Biochemist: The target is a YlbF family regulator from an Anaerolineae bacterium: MMMSEKLSQALAIYAVLEQKLSEEDFTTLATIAQSQGGLGELYQEIKVRADTYRSAREAFMTSGDADEAKTQQDSLLHVERQMAIIEYLRFA

The starting nanobody, numbered sequentially along its chain, is: QVQLVESGGGLVQPGRSLRLSCAASGYTFSFYDMAWYRQAPGKQRELVASIYAPGRTKYADSVKGRFTISRDNGKNTVYLQMNSLKPEDTAVYYCNVDGGSYWGQGTQVTVSS

Here is the predicted structure of the unmutated complex.
Amino acid sequence: MMMSEKLSQALAIYAVLEQKLSEEDFTTLATIAQSQGGLGELYQEIKVRADTYRSAREAFMTSGDADEAKTQQDSLLHVERQMAIIEYLRFA
Amino acid sequence: QVQLVESGGGLVQPGRSLRLSCAASGYTFSFYDMAWYRQAPGKQRELVASIYAPGRTKYADSVKGRFTISRDNGKNTVYLQMNSLKPEDTAVYYCNVDGGSYWGQGTQVTVSS
């Protein structure tokens, strides 16, 4: 109901960011959002992944592996967009 | 519950092709990197191909130019197109999420001359 409306608005935000959720991903997020602490736990897991990608990017930049650094940067940006959608669902 | 179900394996002659599928459920598929691994009898499991969530791909040297990994986020499915198969490609193929500990049962690929 209210969470369903929030998820619909989050999809609109995702569309502006040129990201798309599958029907299954949307259903999974809705289930997580209904569990106690579930969105907070998902956010923390995503944040850890973001930190890992950032560290790996810096390591590859230092070693001169520009192709791998670019791969990590792309993953970091993707994860930052996930964090934005989760923050919206948590606080909007 | 995270579930990964591989399919599409079989027995083929050298030089032929196979397409493997991995149907995923129980997590936000589009958020995560996916990979194919393989394990031949008596050998360690090895990475074959990765597809990152934004779409970039990486391949083991032994399969570059012959194998193509792809994903369909609308169907929560990862594919491995295997062309120009060689006897050395004989293995059980597994899909895996972001290098994590969860694995499917695998699908057998046998390339017999």
């Amino acid at each position: 109901m209210m969470m369903s409306e929030k998820l619909s608005q989050a999809l609109a935000i995702y569309a502006v960011l040129e990201q798309k959720l599958s029907e299954e991903d949307f259903t999974t997020l809705a289930t997580i959002a209904q569990s106690q602490g579930g969105l907070g736990e998902l956010y923390q897991e995503i944040k850890v992944r973001a930190d890992t990608y950032r560290s790996a990017r810096e390591a590859f930049m230092t070693s001169g592996d520009a192709d791998e650094a670019k791969t990590q940067q792309d993953s970091l940006l993707h994860v930052e967009r996930q964090m934005a959608i989760i923050e919206y669902l948590r606080f909007a | 519950q995270v579930q990964l179900v591989e399919s599409g394996g079989g027995l083929v002659q050298p030089g032929r092709s196979l397409r493997l599928s991995c149907a995923a459920s129980g997590y936000t598929f589009s958020f995560y990197d996916m990979a194919w691994y393989r394990q031949a009898p008596g050998k360690q499991r090895e990475l074959v191909a990765s597809i990152y969530a934004p779409g970039r791909t990486k391949y083991a040297d032994s399969v570059k130019g012959r194998f193509t990994i792809s994903r369909d986020n609308g169907k929560n499915t990862v594919y491995l197109q295997m062309n120009s198969l060689k006897p050395e490609d004989t293995a059980v193929y597994y899909c895996n999420v972001d290098g994590g500990s969860y694995w499917g049962q695998g699908t057998q690929v046998t390339v017999s001359s």

Structural biologist: The structures and binding outcomes here are all predictions, with no affinity measurements behind them.

Biochemist: What does Y27G/Y32F do in CDR1?

Structural biologist: Predicted binding is much weaker than for the starting design. Binder Tyr27 only grazes the target, but Tyr32 lies against target Glu45 and Arg49 and hydrogen-bonds to Glu45. Phenylalanine lacks the hydroxyl, and glycine may loosen the loop. The variant has no reliable placement, so both explanations are inferences.

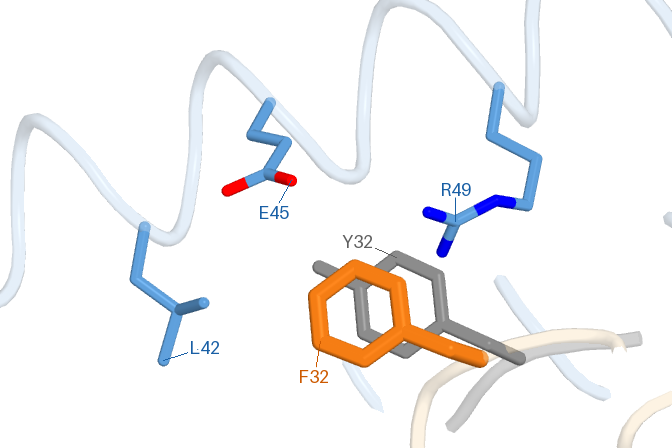
Y32F near target Glu45 and Arg49, with the old side chain gray, the new one orange and target residues blue. In every panel, a dashed line is a polar contact in that particular model; the text follows the consensus of the predictions, so the two can differ.

Biochemist: What about F31Q/P54M?

Structural biologist: The pair is predicted to be very harmful. Binder Phe31 nestles against target Leu29, Ile46 and Gln82, while Pro54 in CDR2 meets target Asp74 and His78. The new contacts are uncertain, but polar glutamine may suit that largely hydrophobic patch poorly.

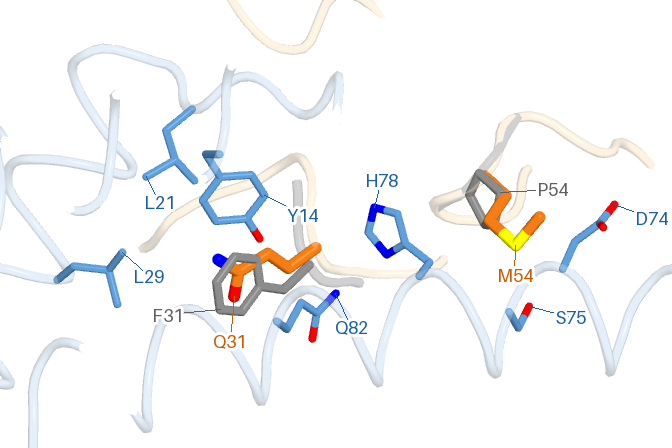
F31Q/P54M overlaid on the earlier pose, near target Leu29, His78 and Gln82.

Biochemist: And D33L/R56L?

Structural biologist: Predicted binding is far weaker. Binder Asp33 hydrogen-bonds to target Tyr53, and binder Arg56 to target Thr71. Leucine side chains can make neither bond, so either loss could matter.

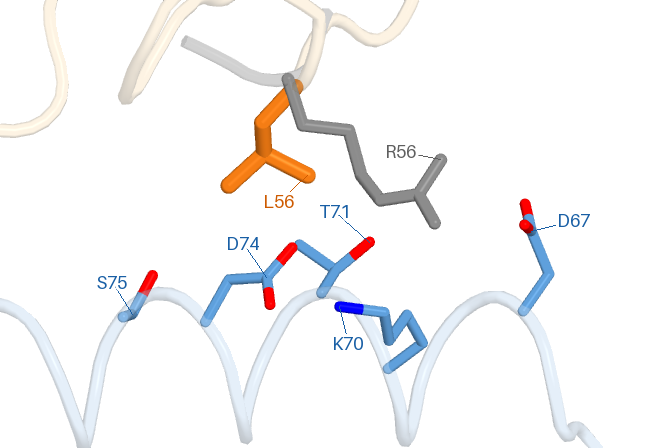
R56L overlaid on the earlier pose, near target Thr71 and Asp74.

Biochemist: How does Y27N/S30Q fare?

Structural biologist: It gives much weaker predicted binding. Binder Ser30 holds target Asp25 through both backbone and side chain. Glutamine might disturb that geometry, or losing the ring of binder Tyr27 might reshape CDR1, but no dependable structure settles it.

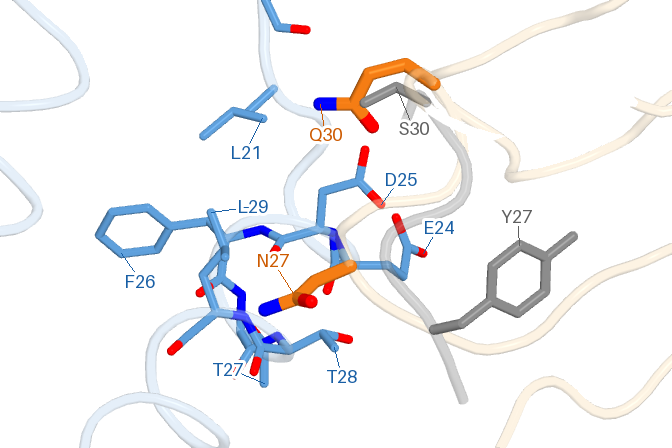
Y27N/S30Q overlaid on the earlier pose, near target Asp25 and Thr28.

Biochemist: What happens with F31Y/D98P?

Structural biologist: These edits are predicted to be very harmful. Tyrosine adds a hydroxyl that the surroundings of binder Phe31 may not accommodate. Asp98 in CDR3 has no steady target contact, though proline could distort its loop.

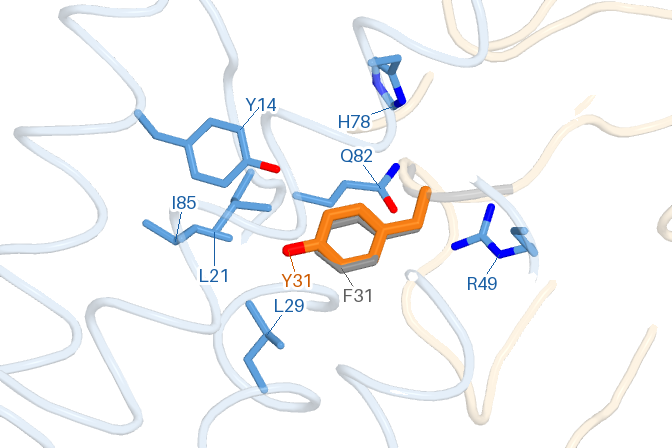
F31Y overlaid on the earlier pose, near target Tyr14, Leu29 and Gln82.

Biochemist: And Y27I/F31L?

Structural biologist: Again, predicted binding is much weaker. Both binder positions stay hydrophobic but lose their rings. Shape may therefore matter against target Leu29 and Ile46, although the leucine's effect cannot be separated from the isoleucine's.

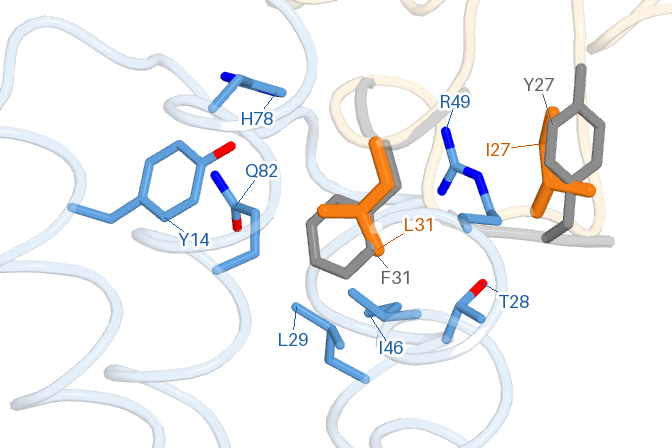
Y27I/F31L near target Thr28, Leu29 and Ile46.

Biochemist: What comes of S30I/D98P?

Structural biologist: The combination is predicted to be very harmful. Isoleucine removes the hydroxyl that binder Ser30 offers target Asp25. Both variants containing D98P fare badly, but neither isolates it.

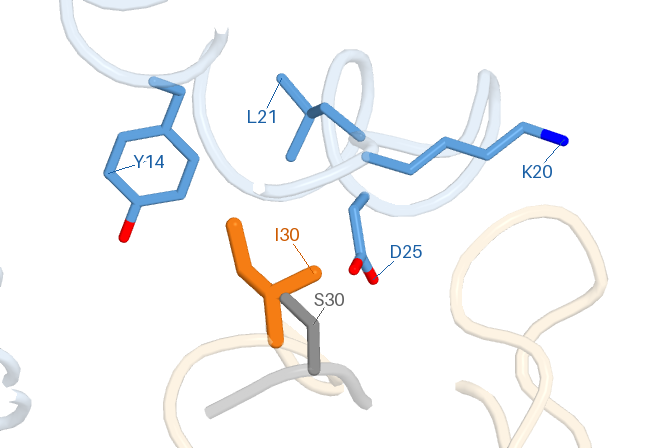
S30I near target Leu21 and Asp25.

Biochemist: How about Y27W/R56S?

Structural biologist: Binding is predicted to be far weaker. Serine is probably too short to replace binder Arg56 against target Thr71, and tryptophan may crowd CDR1. Where either settles is unclear.

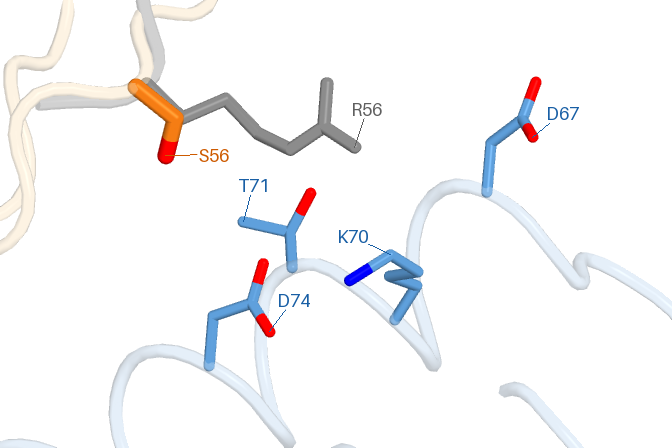
R56S near target Lys70, Thr71 and Asp74.

Biochemist: And T28L/F29Y?

Structural biologist: Predicted binding is weaker, though less drastically. Binder Thr28 rests against target Thr28 and Leu29, where leucine may be too long. Binder Phe29 bonds to target Asp25 through its backbone, so that contact doesn't explain any effect of tyrosine.

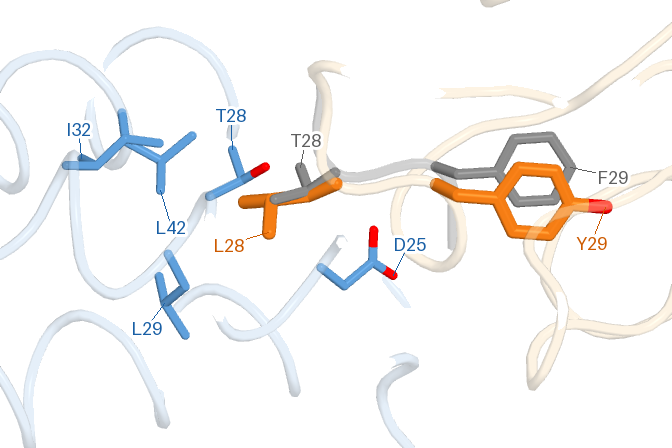
T28L/F29Y near target Asp25, Thr28 and Leu29.

Biochemist: What does S30G/F31N do?

Structural biologist: It is predicted to be very harmful. The binder gives up both the hydroxyl facing target Asp25 and the ring facing target Leu29 and Ile46, plausibly undermining neighboring anchors together.

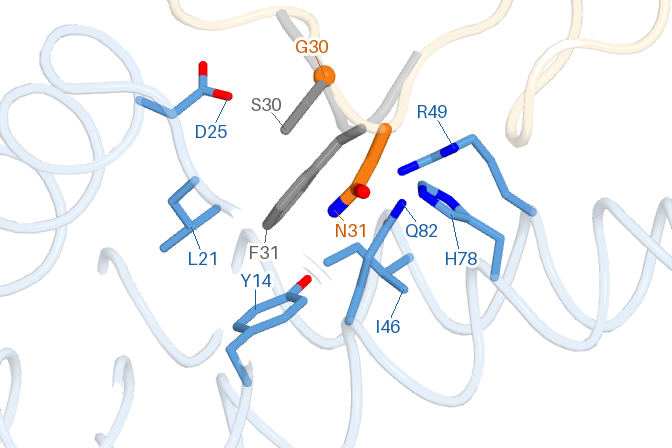
S30G/F31N overlaid on the earlier pose, near target Asp25, Ile46 and Gln82.

Biochemist: And F31E/Y52T?

Structural biologist: Predicted binding is much weaker, so the starting design remains the running best. Glutamate would put a charge in the largely nonpolar site of binder Phe31. In CDR2, threonine offers target Thr71 less surface than binder Tyr52 does.

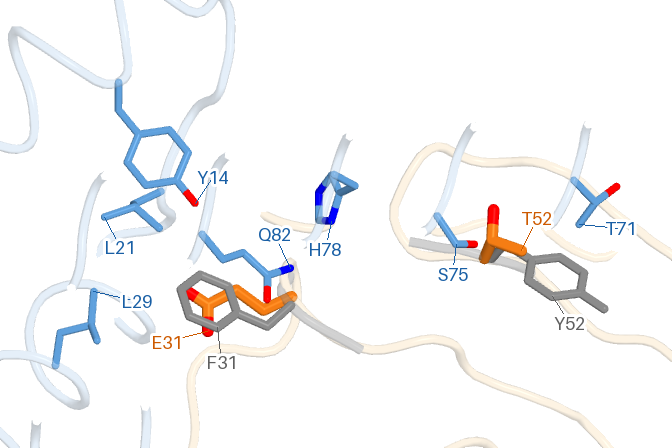
F31E/Y52T overlaid on the earlier pose, near target Leu29, Thr71 and Gln82.

Biochemist: What about P54K/K58R?

Structural biologist: Predicted binding is stronger, and both edits enter the running best. Binder Lys54 keeps proline's contact with target His78, gives up Asp74 and forms a salt bridge with Glu18. Binder Arg58 preserves lysine's bridge to target Glu68. Elsewhere, binder Phe31 gains contact with target Tyr14, while binder Tyr52 and Asn76 gain hydrogen bonds to target Gln72 and Asp25, respectively. The new charge pair is a plausible cause, but the edits aren't separated.

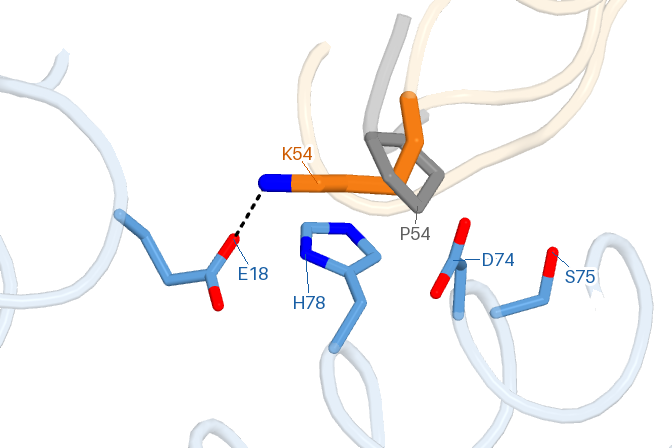
P54K near target Glu18, Asp74 and His78.

Biochemist: From there, what does S30R/R58K do?

Structural biologist: The pair is predicted to be very harmful. Arginine removes the binder's serine hydroxyl at target Asp25, while position 58 reverts to a lysine that reaches target Glu68 in the starting design. Without a trustworthy placement, the cause stays open.

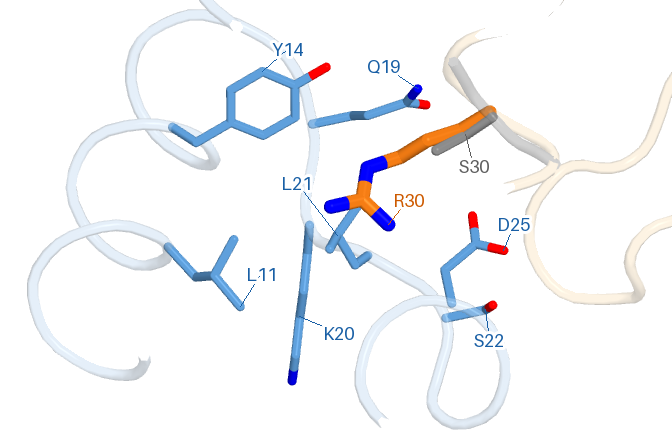
S30R overlaid on the earlier pose, near target Tyr14, Gln19 and Asp25.

Biochemist: And S30R/R56K?

Structural biologist: Predicted binding is far weaker here too. In the running best, binder Arg56 bridges to target Glu68 and hydrogen-bonds to Thr71. Changing it along with binder Ser30 may disturb two polar attachments at once.

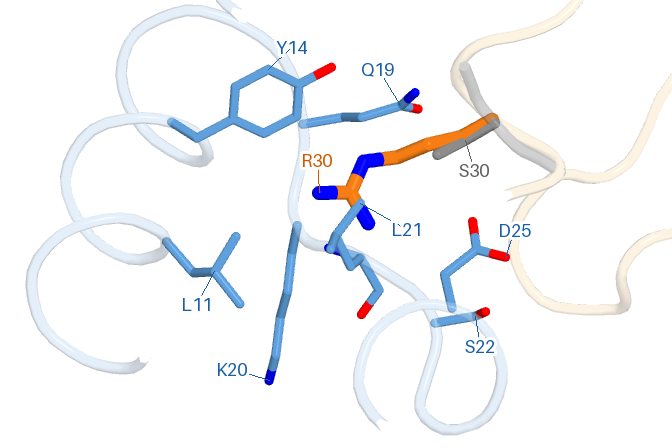
S30R overlaid on the earlier pose, near target Leu21, Ser22 and Asp25.

Biochemist: How does F31N/R58I fare?

Structural biologist: It is predicted to be very harmful. Asparagine lacks the ring that binder Phe31 sets against target Tyr14, Ile46 and Gln82, and isoleucine cannot form a salt bridge with target Glu68. Either loss could contribute.

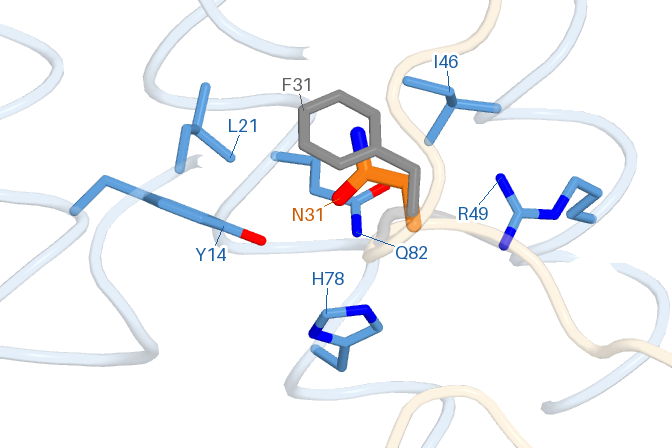
F31N overlaid on the earlier pose, near target Tyr14, Ile46 and Gln82.

Biochemist: And T28V/R56K?

Structural biologist: These edits are predicted to be helpful, and both carry forward. Binder Val28 keeps threonine's contacts with target Thr28 and Leu29 and adds Asp25. Swapping a hydroxyl for a methyl at similar size may suit that helix face. Binder Lys56 still touches and hydrogen-bonds to target Thr71, but lacks arginine's bridge to Glu68. Neither edit can be credited alone.

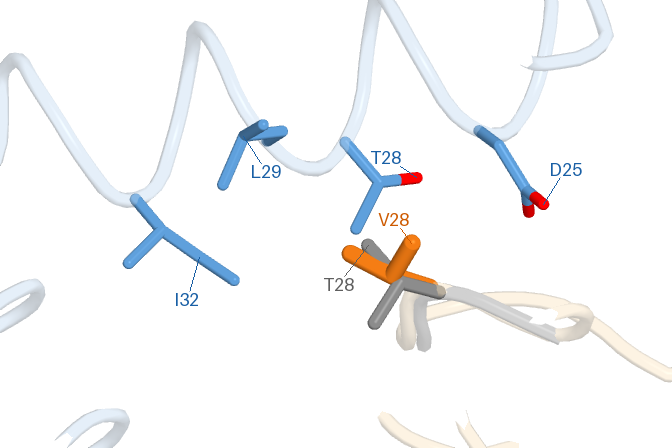
T28V near target Asp25, Thr28 and Leu29.

Biochemist: What happens with S30R/G99N?

Structural biologist: Predicted binding is stronger, making this the running best. Binder Arg30 loses serine's side-chain bond to target Asp25 but keeps the backbone one. It stretches along target Tyr14, Gln19 and Leu21, hydrogen-bonding to Gln19 and forming a salt bridge with Glu18. Asn99 in CDR3, like the glycine it replaces, has no steady target contact, though it could act indirectly.

Binder Asn73 also comes to rest against target Gln19, but there are costs. Binder Phe31 leaves target Ile46, binder Ala53 leaves target His78, binder Lys56 loses its hydrogen bond to target Thr71, and binder Lys54 nears the like-charged target Arg81. Only T28V and G99N distinguish this design from the S30R/R56K variant, so the same arginine can accompany opposite outcomes as other residues change.

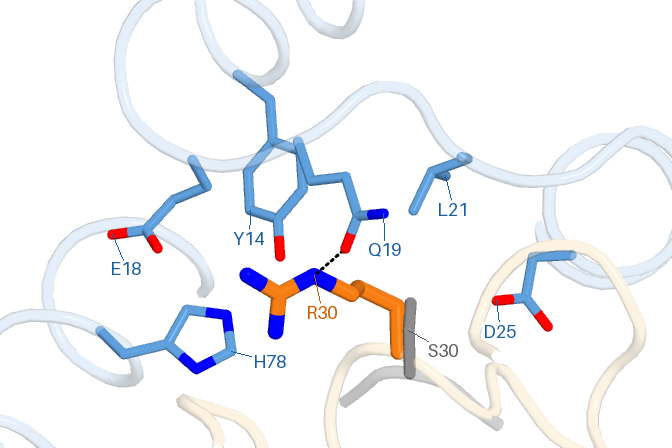
S30R near target Tyr14, Glu18, Gln19 and Asp25.

Biochemist: What about Y27P/V28L?

Structural biologist: Binding is predicted to be much weaker. Leucine may overfill the space binder Val28 occupies against target Thr28 and Leu29, consistent with T28L/F29Y. Proline could also bend CDR1 unfavorably.

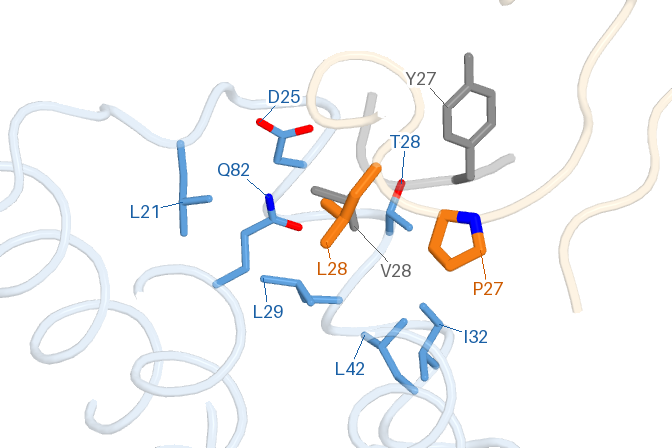
Y27P/V28L near target Asp25, Thr28 and Leu29.

Biochemist: And Y32N/Y52Q?

Structural biologist: The pair is predicted to be very harmful and is not kept. Binder Tyr32 lies against target Glu45 and Arg49, while binder Tyr52 touches target Thr71 and hydrogen-bonds to Gln72. Amides can hydrogen-bond too, but probably cannot replace the rings' reach and surface.

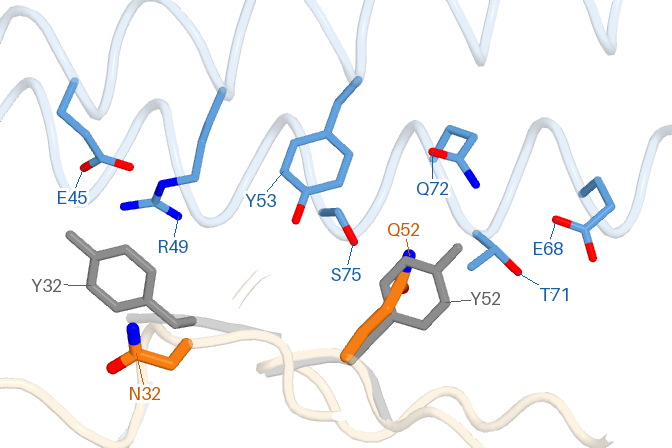
Y32N/Y52Q overlaid on the earlier pose, near target Glu45, Arg49, Thr71 and Gln72.

Biochemist: Which design is best overall?

Structural biologist: The one carrying T28V/S30R/P54K/R56K/K58R/G99N, with a confidently modelled interface and much stronger predicted binding than the start: QVQLVESGGGLVQPGRSLRLSCAASGYVFRFYDMAWYRQAPGKQRELVASIYAKGKTRYADSVKGRFTISRDNGKNTVYLQMNSLKPEDTAVYYCNVDNGSYWGQGTQVTVSS

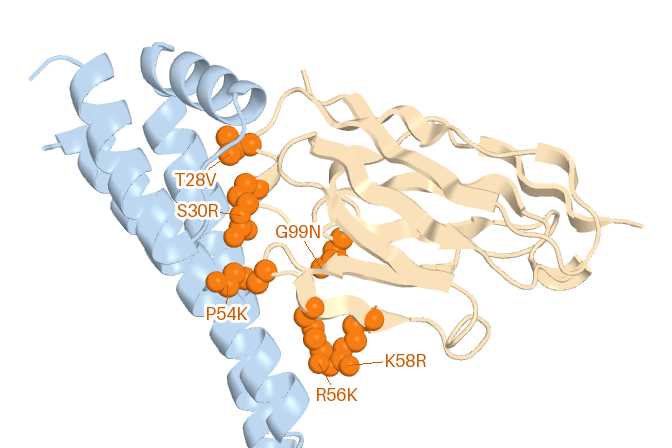
The final complex, with the target pale blue, the binder pale orange and side chains that differ from the start as orange spheres.

Biochemist: So what does this target want from a binder?

Structural biologist: The predictions favor an interface carried by CDR1 and CDR2, supported by hydrogen bonds from framework Asn73 and Asn76. In CDR1, they favor compact Val28 against target Leu29, backbone bonds from positions 29 and 30 to target Asp25, and aromatic Phe31 against target Tyr14 and Gln82. Binder Tyr32 and Asp33 supply hydrogen bonds to target Glu45 and Tyr53.

In CDR2, they favor Tyr52 and a long basic residue at 56 beside target Thr71, with positive charges at 54 and 58 facing target Glu18 and Glu68. Binder Arg30 can also reach target Glu18, though it is favored only in the design that includes Val28 and Asn99.

The predictions argue against leucine at binder position 28, proline at 98, and replacing the binder's Phe31, Tyr32, Asp33, Tyr52 or even the lightly contacting Tyr27. Because the edits come in pairs, each of those warnings is an inference.